The target is a NifU N-terminal domain-containing protein from the Parcubacteria group, part of a family involved in iron-sulfur cluster assembly. The site combines a loop near the start of its chain, another near the end, and neighbouring strands.

Target sequence: MEDELYKEYILQTYRNPRNKYAIIDPDVIGKESNTLCGDEITIYAHVHNGVVTTMSFTGDGCAISQAASSLLTEYAKGKQLKEIQNMTHKDIEQLLGISLSMVRARCALLPIHALRHAKKVAHNNTYVGN

Starting binder, a nanobody: EVQLVESGGGLVQPGGSLRLSCAASDYLSSFALAGWYRQAPGKGREFVAAIDESGSPNYADSVKGRFTISRDNSKNTVYLQMNSLRAEDTAVYYCAALESVDTYRSYWGQGTQVTVSS

Backbone model:
Amino acid sequence: MEDELYKEYILQTYRNPRNKYAIIDPDVIGKESNTLCGDEITIYAHVHNGVVTTMSFTGDGCAISQAASSLLTEYAKGKQLKEIQNMTHKDIEQLLGISLSMVRARCALLPIHALRHAKKVAHNNTYVGN
Amino acid sequence: EVQLVESGGGLVQPGGSLRLSCAASDYLSSFALAGWYRQAPGKGREFVAAIDESGSPNYADSVKGRFTISRDNSKNTVYLQMNSLRAEDTAVYYCAALESVDTYRSYWGQGTQVTVSS
Repeated sequence: MEDELYKEYILQTYRNPRNKYAIIDPDVIGKESNTLCGDEITIYAHVHNGVVTTMSFTGDGCAISQAASSLLTEYAKGKQLKEIQNMTHKDIEQLLGISLSMVRARCALLPIHALRHAKKVAHNNTYVGN
Repeated sequence: EVQLVESGGGLVQPGGSLRLSCAASDYLSSFALAGWYRQAPGKGREFVAAIDESGSPNYADSVKGRFTISRDNSKNTVYLQMNSLRAEDTAVYYCAALESVDTYRSYWGQGTQVTVSS
């Protein structure tokens, strides 16, 4: 059984997430869903020379997937995108501060899987963005 | 190629209201996101609001409770209702959209000026 303090930390992160907003003009965008429980996460990023400058997420899901998305997007700032895409189950457990069952690990890995399937966004040249 | 055309900007007194429109040249329902950024003189471009294909809105903290984003797919138009306007809302407002077909592509409008002044 997981520690009650860690459960409350995850719930607080779920209720007050960091980086939960859309980016309309991202450099990369990735979606992933868990059809068994209806979770869906979209990850947006601005990337410069392979380094994440901004990362955000939207979507609905369980407290674990939402907390993982919030913590991952904050952690990713200033890191190589490939480094984030290569994070493992153990890396996500470390980020959340808990050990995960197989079911919860699926939820926690949702944002990583979204990034692994991310696609580049082509920008319209009408405006050169910021 | 999609074109986005903003309208509805103008001069308004503090506490007043404006409604911005963004007309798309193609089916708005094919966009994963559409919404608004703004840029005040001497500042960087700032997110204002977005609406996804299901109609779920997202707002910057600075505009929550005062601005409402909506979309009308039958008119290929996104709206920004701006109430309780303040001097700090003065900016050029840009429509933006993220199209999702085989690949993702983002588009920007030319901008419309909103000036809040007594």

Numbering runs sequentially along each chain, not by an antibody scheme. Every structure and binding effect here is computed, not measured.

## Round 1: Ser54 and Ser106

The binder's Ser54, which has no steady target contact in CDR2, goes to Gly, and Ser106 in CDR3 goes to Thr. Ser106 rests against target Asp25, hydrogen-bonds to His123, and pairs its backbone with those of Ala122 and Asn124.

The modelled interaction gets stronger, and both mutations are kept. Thr106 retains the Asp25 and Ala122 contacts but trades the others for packing against target Ile24 and a hydrogen bond to its backbone. A methyl beside a hydroxyl plausibly suits this partly nonpolar spot, though Gly54 may also contribute.

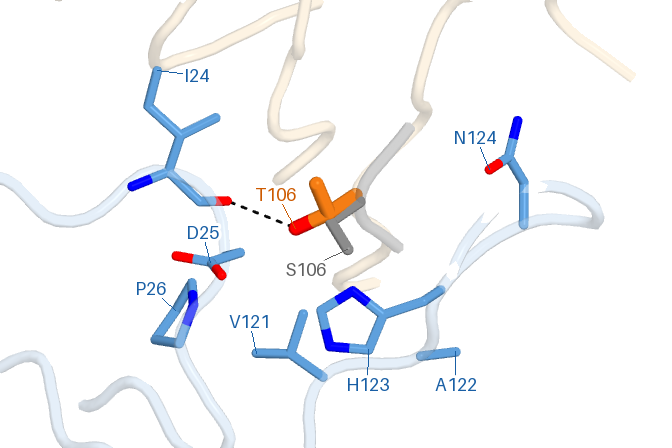
Ser106 to Thr, with the old side chain gray, the new one orange, and target residues including Ile24, Asp25 and Ala122 blue. Only one of the repeated predictions is pictured each time, with dashes for its possible hydrogen bonds; the text counts only contacts that most of the models share.

## Round 2: Leu98

Leu98 to Ile reshapes a CDR3 side chain that lies against target Ile24. The result is a much weaker modelled interaction, so Leu stays. No reliable pose emerges, but branching closer to the backbone may fit poorly despite the similar hydrophobicity.

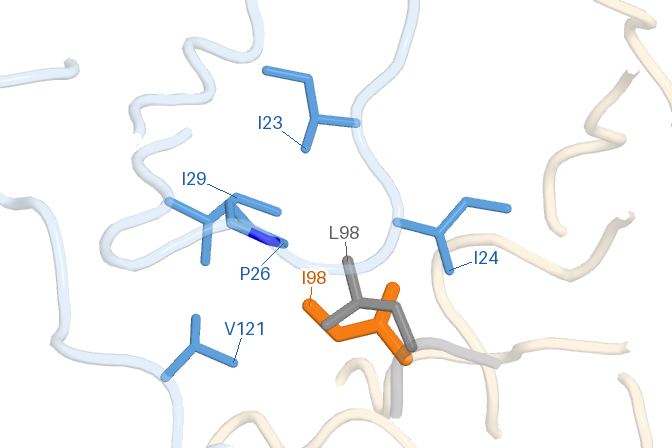
Leu98 to Ile, with target Ile24, Pro26, Ile29 and Val121.

## Round 3: Ala96, Thr106 and Tyr107

CDR3 takes Ala96 to Val, Thr106 to Leu and Tyr107 to Trp. Ala96 and Thr106 both sit against target Ile24, while Tyr107 grazes target Asn124.

Together they make the modelled interaction much weaker and are dropped. The binder cannot be placed with confidence. All three side chains grow, so crowding is a reasonable guess.

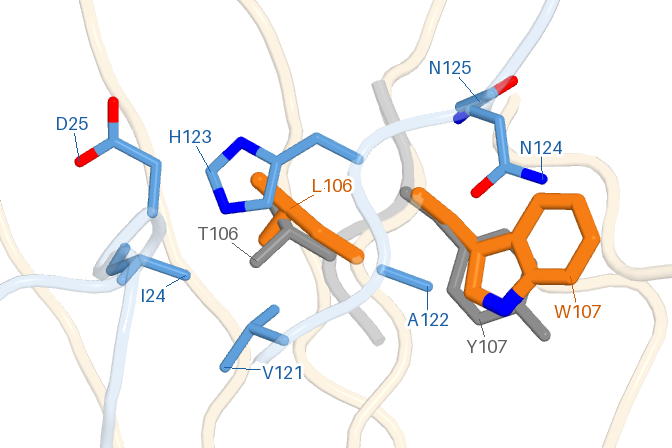
Thr106 to Leu and Tyr107 to Trp, with target Ile24, Asp25 and Asn124.

## Round 4: Thr106

Thr106 to Arg puts a long, positive side chain where Thr meets target Ile24, Asp25 and Ala122. The modelled interaction weakens sharply, and the running best stands. There is no dependable pose to inspect, but Arg may be too large here to take advantage of the negative Asp25.

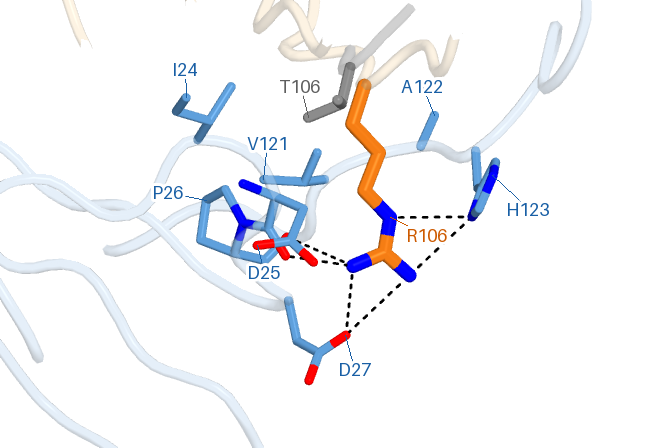
Thr106 to Arg, with target Ile24, Asp25, Asp27 and Ala122.

## Round 5: Tyr104 and Tyr107

This round pairs Tyr104 to Phe with Tyr107 to His in CDR3. Tyr104 lies against target Ile29, Lys119 and Val121 and shares a backbone hydrogen bond with Ala122. Tyr107 only brushes target Asn124.

The modelled interaction gets weaker, so both tyrosines remain. Phe104 and His107 keep the old contacts, which leaves the loss unexplained locally. Among other shifts, framework Gln110 replaces Trp108 in contacting target Tyr127.

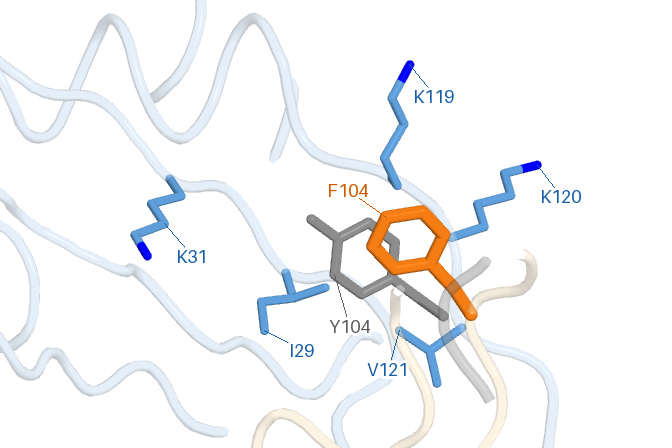
Tyr104 to Phe, with target Ile29, Lys119 and Val121.

## Round 6: Thr106

Thr106 to Leu now comes alone, replacing the residue that hydrogen-bonds to the backbone of target Ile24. This weakens the modelled interaction, and Thr is retained.

Leu106 packs against target Ile24, Asp25 and His123 and pairs backbones with Ala122 and Asn124. However, the Ile24 hydrogen bond disappears, and binder Tyr104 and Trp108 lose target Lys119 and Tyr127, respectively. Extra packing apparently cannot replace a compact, hydrogen-bonding side chain.

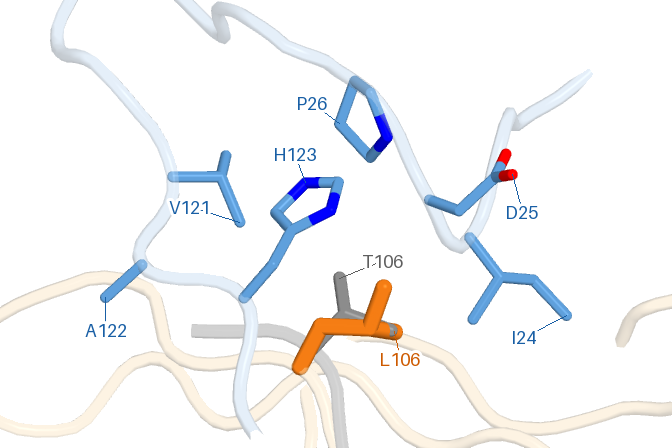
Thr106 to Leu, with target Ile24, Asp25, Ala122 and His123.

## Round 7: Tyr104

Tyr104 to Leu swaps the ring beside target Ile29, Lys119 and Val121 for a shorter aliphatic group. The modelled interaction comes out weaker, and the mutation is discarded.

Leu104 keeps the other contacts but no longer reaches Ile29, and binder Trp108 again leaves target Tyr127. Since the Phe variant also fell short, both Tyr's reach and its hydroxyl may matter.

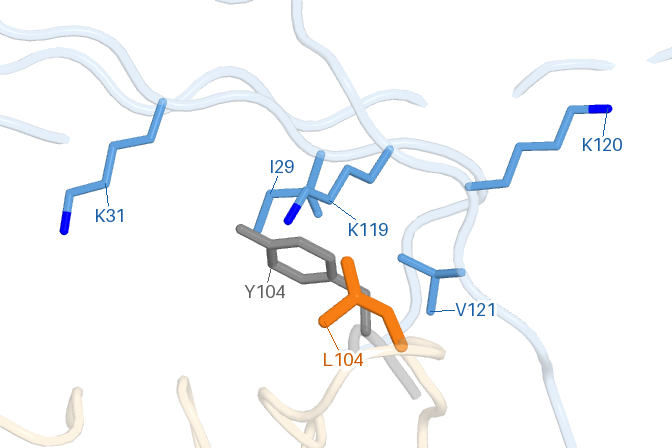
Tyr104 to Leu, with target Ile29, Lys119 and Val121.

## Round 8: Asn58 and Arg105

The mutations are Asn58 to Val in CDR2 and Arg105 to Ser in CDR3. Asn58 skims target Tyr21 and Ala22, and Arg105 leans on target Ala122.

The modelled interaction becomes far weaker, so neither is kept. Ser might sacrifice the packing that Arg's long chain provides, but without a trustworthy pose or separate tests, the cause stays open.

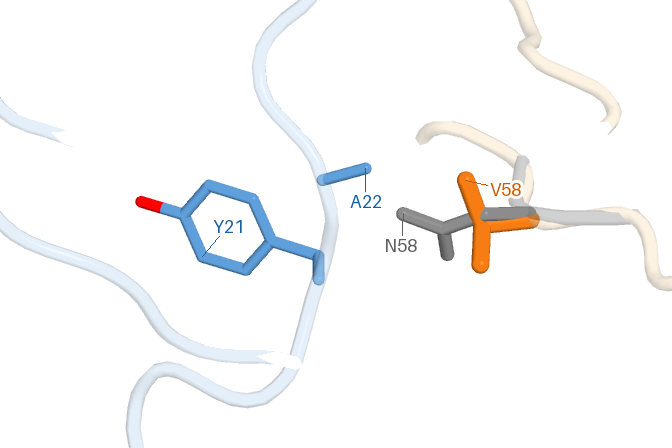
Asn58 to Val, laid onto the earlier design's pose, with target Tyr21 and Ala22.

## Round 9: Leu33 and Leu98

Leu33 to Ser in CDR1 accompanies Leu98 to Tyr. Both leucines contact target Ile24, and Leu33 also meets target Ala22 and Tyr44.

A much weaker modelled interaction follows, with no convincing pose, and the running best is unchanged. Polar Ser may suit this nonpolar patch badly, or the new Tyr may be too bulky.

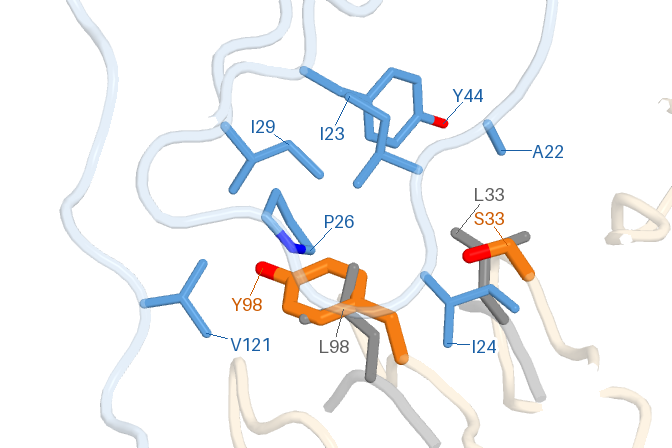
Leu98 to Tyr and Leu33 to Ser, with target Ala22, Ile24 and Tyr44.

## Round 10: Leu33

Leu33 to Ala trims the side chain facing target Ala22, Ile24 and Tyr44 to a methyl. The modelled interaction gets much stronger, making this the running best.

Ala33 only grazes target Ala22, Ile23 and Ile24, and binder Trp108 loses target Asp25. But binder Leu98 now also packs against target Pro26, Ile29 and Tyr44. The likely lesson is that a residue can make contacts of its own while keeping a neighbour from making better ones.

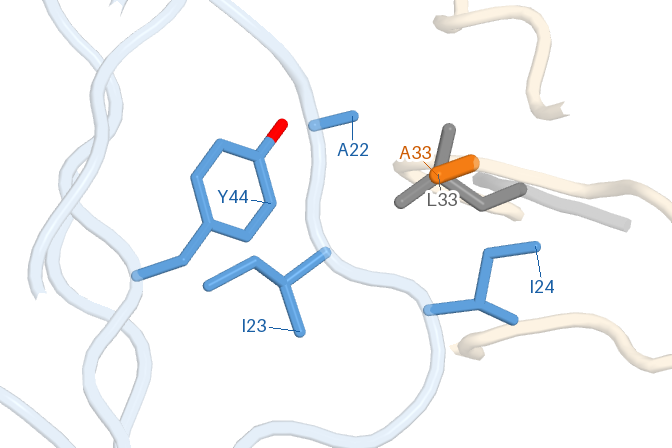
Leu33 to Ala, with target Ala22, Ile23, Ile24 and Tyr44.

## Round 11: Ser100

Ser100 to Tyr enlarges a CDR3 residue that lightly touches target Ile29. With it, the modelled interaction is weaker, so Ser stays. Tyr100 merely brushes target Lys119, while binder Leu98 loses target Ile29. The ring seems to disturb the loop without finding a surface of its own.

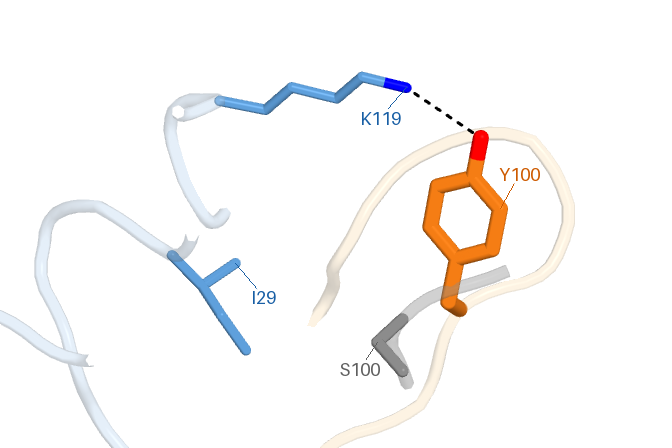
Ser100 to Tyr, with target Ile29 and Lys119.

## Round 12: Gly35

Gly35 to Pro alters the end of CDR1, just within reach of target Ile24. The modelled interaction gets far weaker, and Gly is retained. The pose is uncertain, but Pro restricts the backbone and removes an amide hydrogen, which could distort the nanobody's own strand.

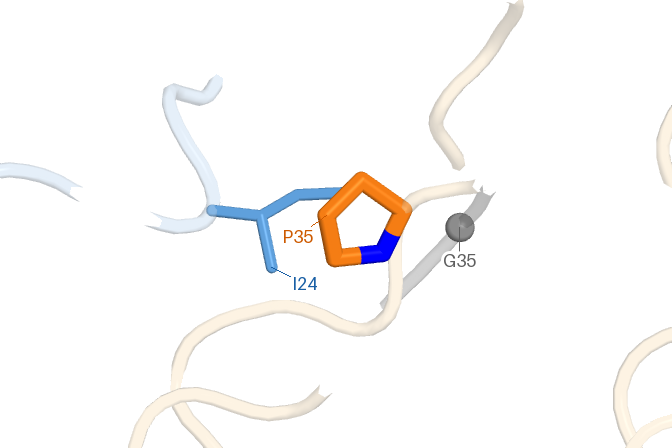
Gly35 to Pro, laid onto the earlier design's pose, with target Ile24.

## Round 13: Gly35, Ala96 and Arg105

Gly35 to Ala, Ala96 to Arg and Arg105 to Leu arrive together. The first two positions skim target Ile24, and Arg105 rests on target Ala122.

The combination greatly weakens the modelled interaction and is set aside. No clear pose remains. A large, charged residue beside nonpolar Ile24 is one suspect, although Gly35 and Arg105 were also changed in earlier losses.

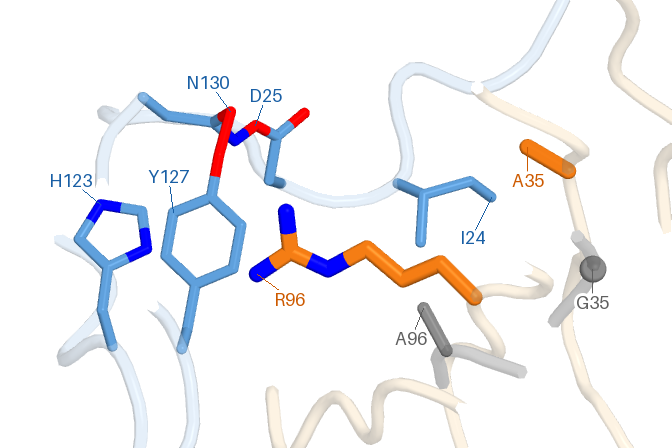
Ala96 to Arg and Gly35 to Ala, with target Ile24, Asp25, His123 and Tyr127.

## Round 14: Ala32, Pro57 and Glu99

Each CDR takes a mutation: Ala32 to Gln, Pro57 to Thr and Glu99 to Asp. Ala32 has only glancing contact with target Ile29 and Tyr44, and the other two have no steady partner.

The modelled interaction strengthens, and all three join the running best. Gln32 hydrogen-bonds to target Lys31 and Tyr44 and packs against the latter. Binder Trp108 regains target Asp25, while Leu98 lets go of target Ile29. Gln's amide seems well suited to these polar groups. Thr57 and Asp99 still make no steady contact, but could help by shaping their loops.

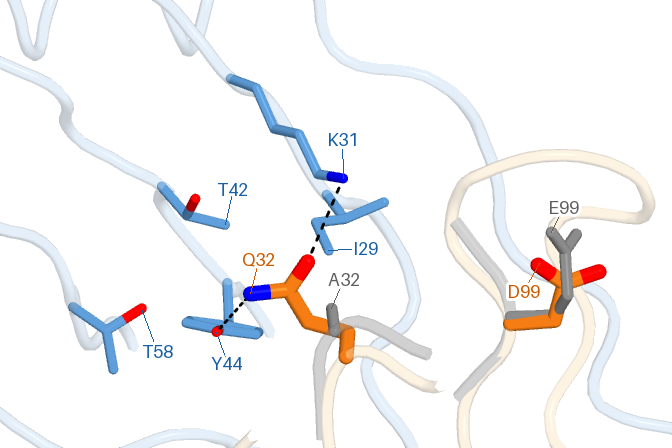
Ala32 to Gln and Glu99 to Asp, with target Ile29, Lys31 and Tyr44.

## Round 15: Gln32, Ala34 and Tyr104

Gln32 to Ala and Ala34 to Ile in CDR1 come with Tyr104 to Gly. Gln32 bonds to target Lys31 and Tyr44, Ala34 grazes target Ile24, and Tyr104 contacts target Ile29, Lys119 and Ala122.

The modelled interaction is much weaker, and none is carried forward. Ala32 loses the hydrogen bonds, Ile34 adds no real packing, and Gly104 keeps only faint contacts, without the backbone bond to Ala122. Binder Leu98 also loses target Val121, and Ser100 its bond to target Lys31. Losses on both loops probably add up.

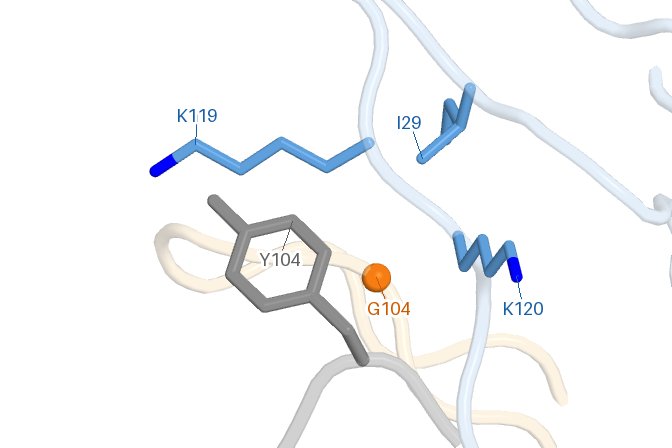
Tyr104 to Gly, with target Ile29, Lys119 and Lys120.

## Round 16: Leu98

Leu98 to Pro replaces a side chain now nestled among target Ile24, Pro26, Tyr44 and Val121. The modelled interaction gets far weaker, so Leu remains. No reliable pose is found. Pro probably cannot span this patch and may also bend CDR3.

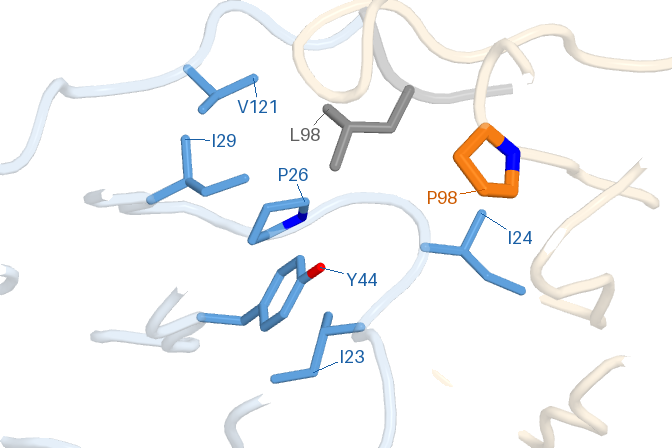
Leu98 to Pro, with target Ile24, Pro26, Tyr44 and Val121.

## What the predictions favor

The overall best is the round 14 design, with a confidently predicted interface and a much stronger modelled interaction than the start. It carries Ala32 to Gln, Leu33 to Ala, Ser54 to Gly, Pro57 to Thr, Glu99 to Asp and Ser106 to Thr.

Final sequence: EVQLVESGGGLVQPGGSLRLSCAASDYLSSFQAAGWYRQAPGKGREFVAAIDEGGSTNYADSVKGRFTISRDNSKNTVYLQMNSLRAEDTAVYYCAALDSVDTYRTYWGQGTQVTVSS

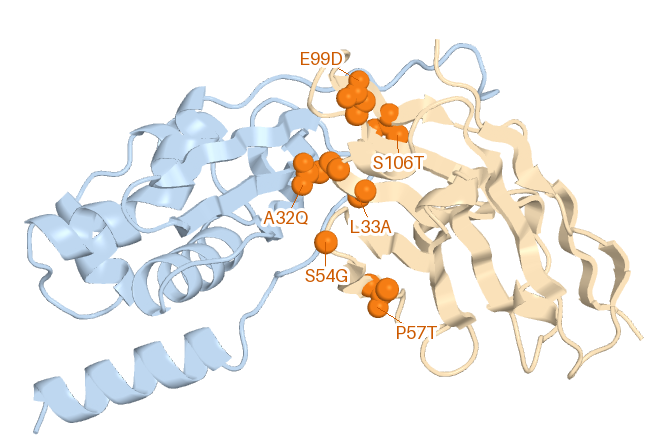
The final complex, with the target pale blue, the binder pale orange, and side chains that differ from the start as orange spheres.

The predictions favor a close fit around target Ile24. On the binder, that means Leu at 98 to cover the hydrophobic patch, a small Ala at 33 that appears to give it room, and Thr at 106 to combine packing with a hydrogen bond. Binder Tyr37 and Ala50 also meet Ile24, while framework Tyr37, Arg45 and Trp108 engage target Asp25 through a hydrogen bond, a salt bridge and packing, respectively.

Around this core, they favor Tyr at 104 against target Ile29 and Lys119, with the backbones of binder 104 and 106 bonded to target Ala122. Polar Gln32 and Ser100 supply hydrogen bonds to target Lys31, and binder Asn58 and Arg105 rest on target Tyr21 and Ala122.

They disfavor Pro at binder positions 35 and 98, bulk at 33, 100 or 106, a smaller residue at 104, and even a swap as mild as Ile for Leu98.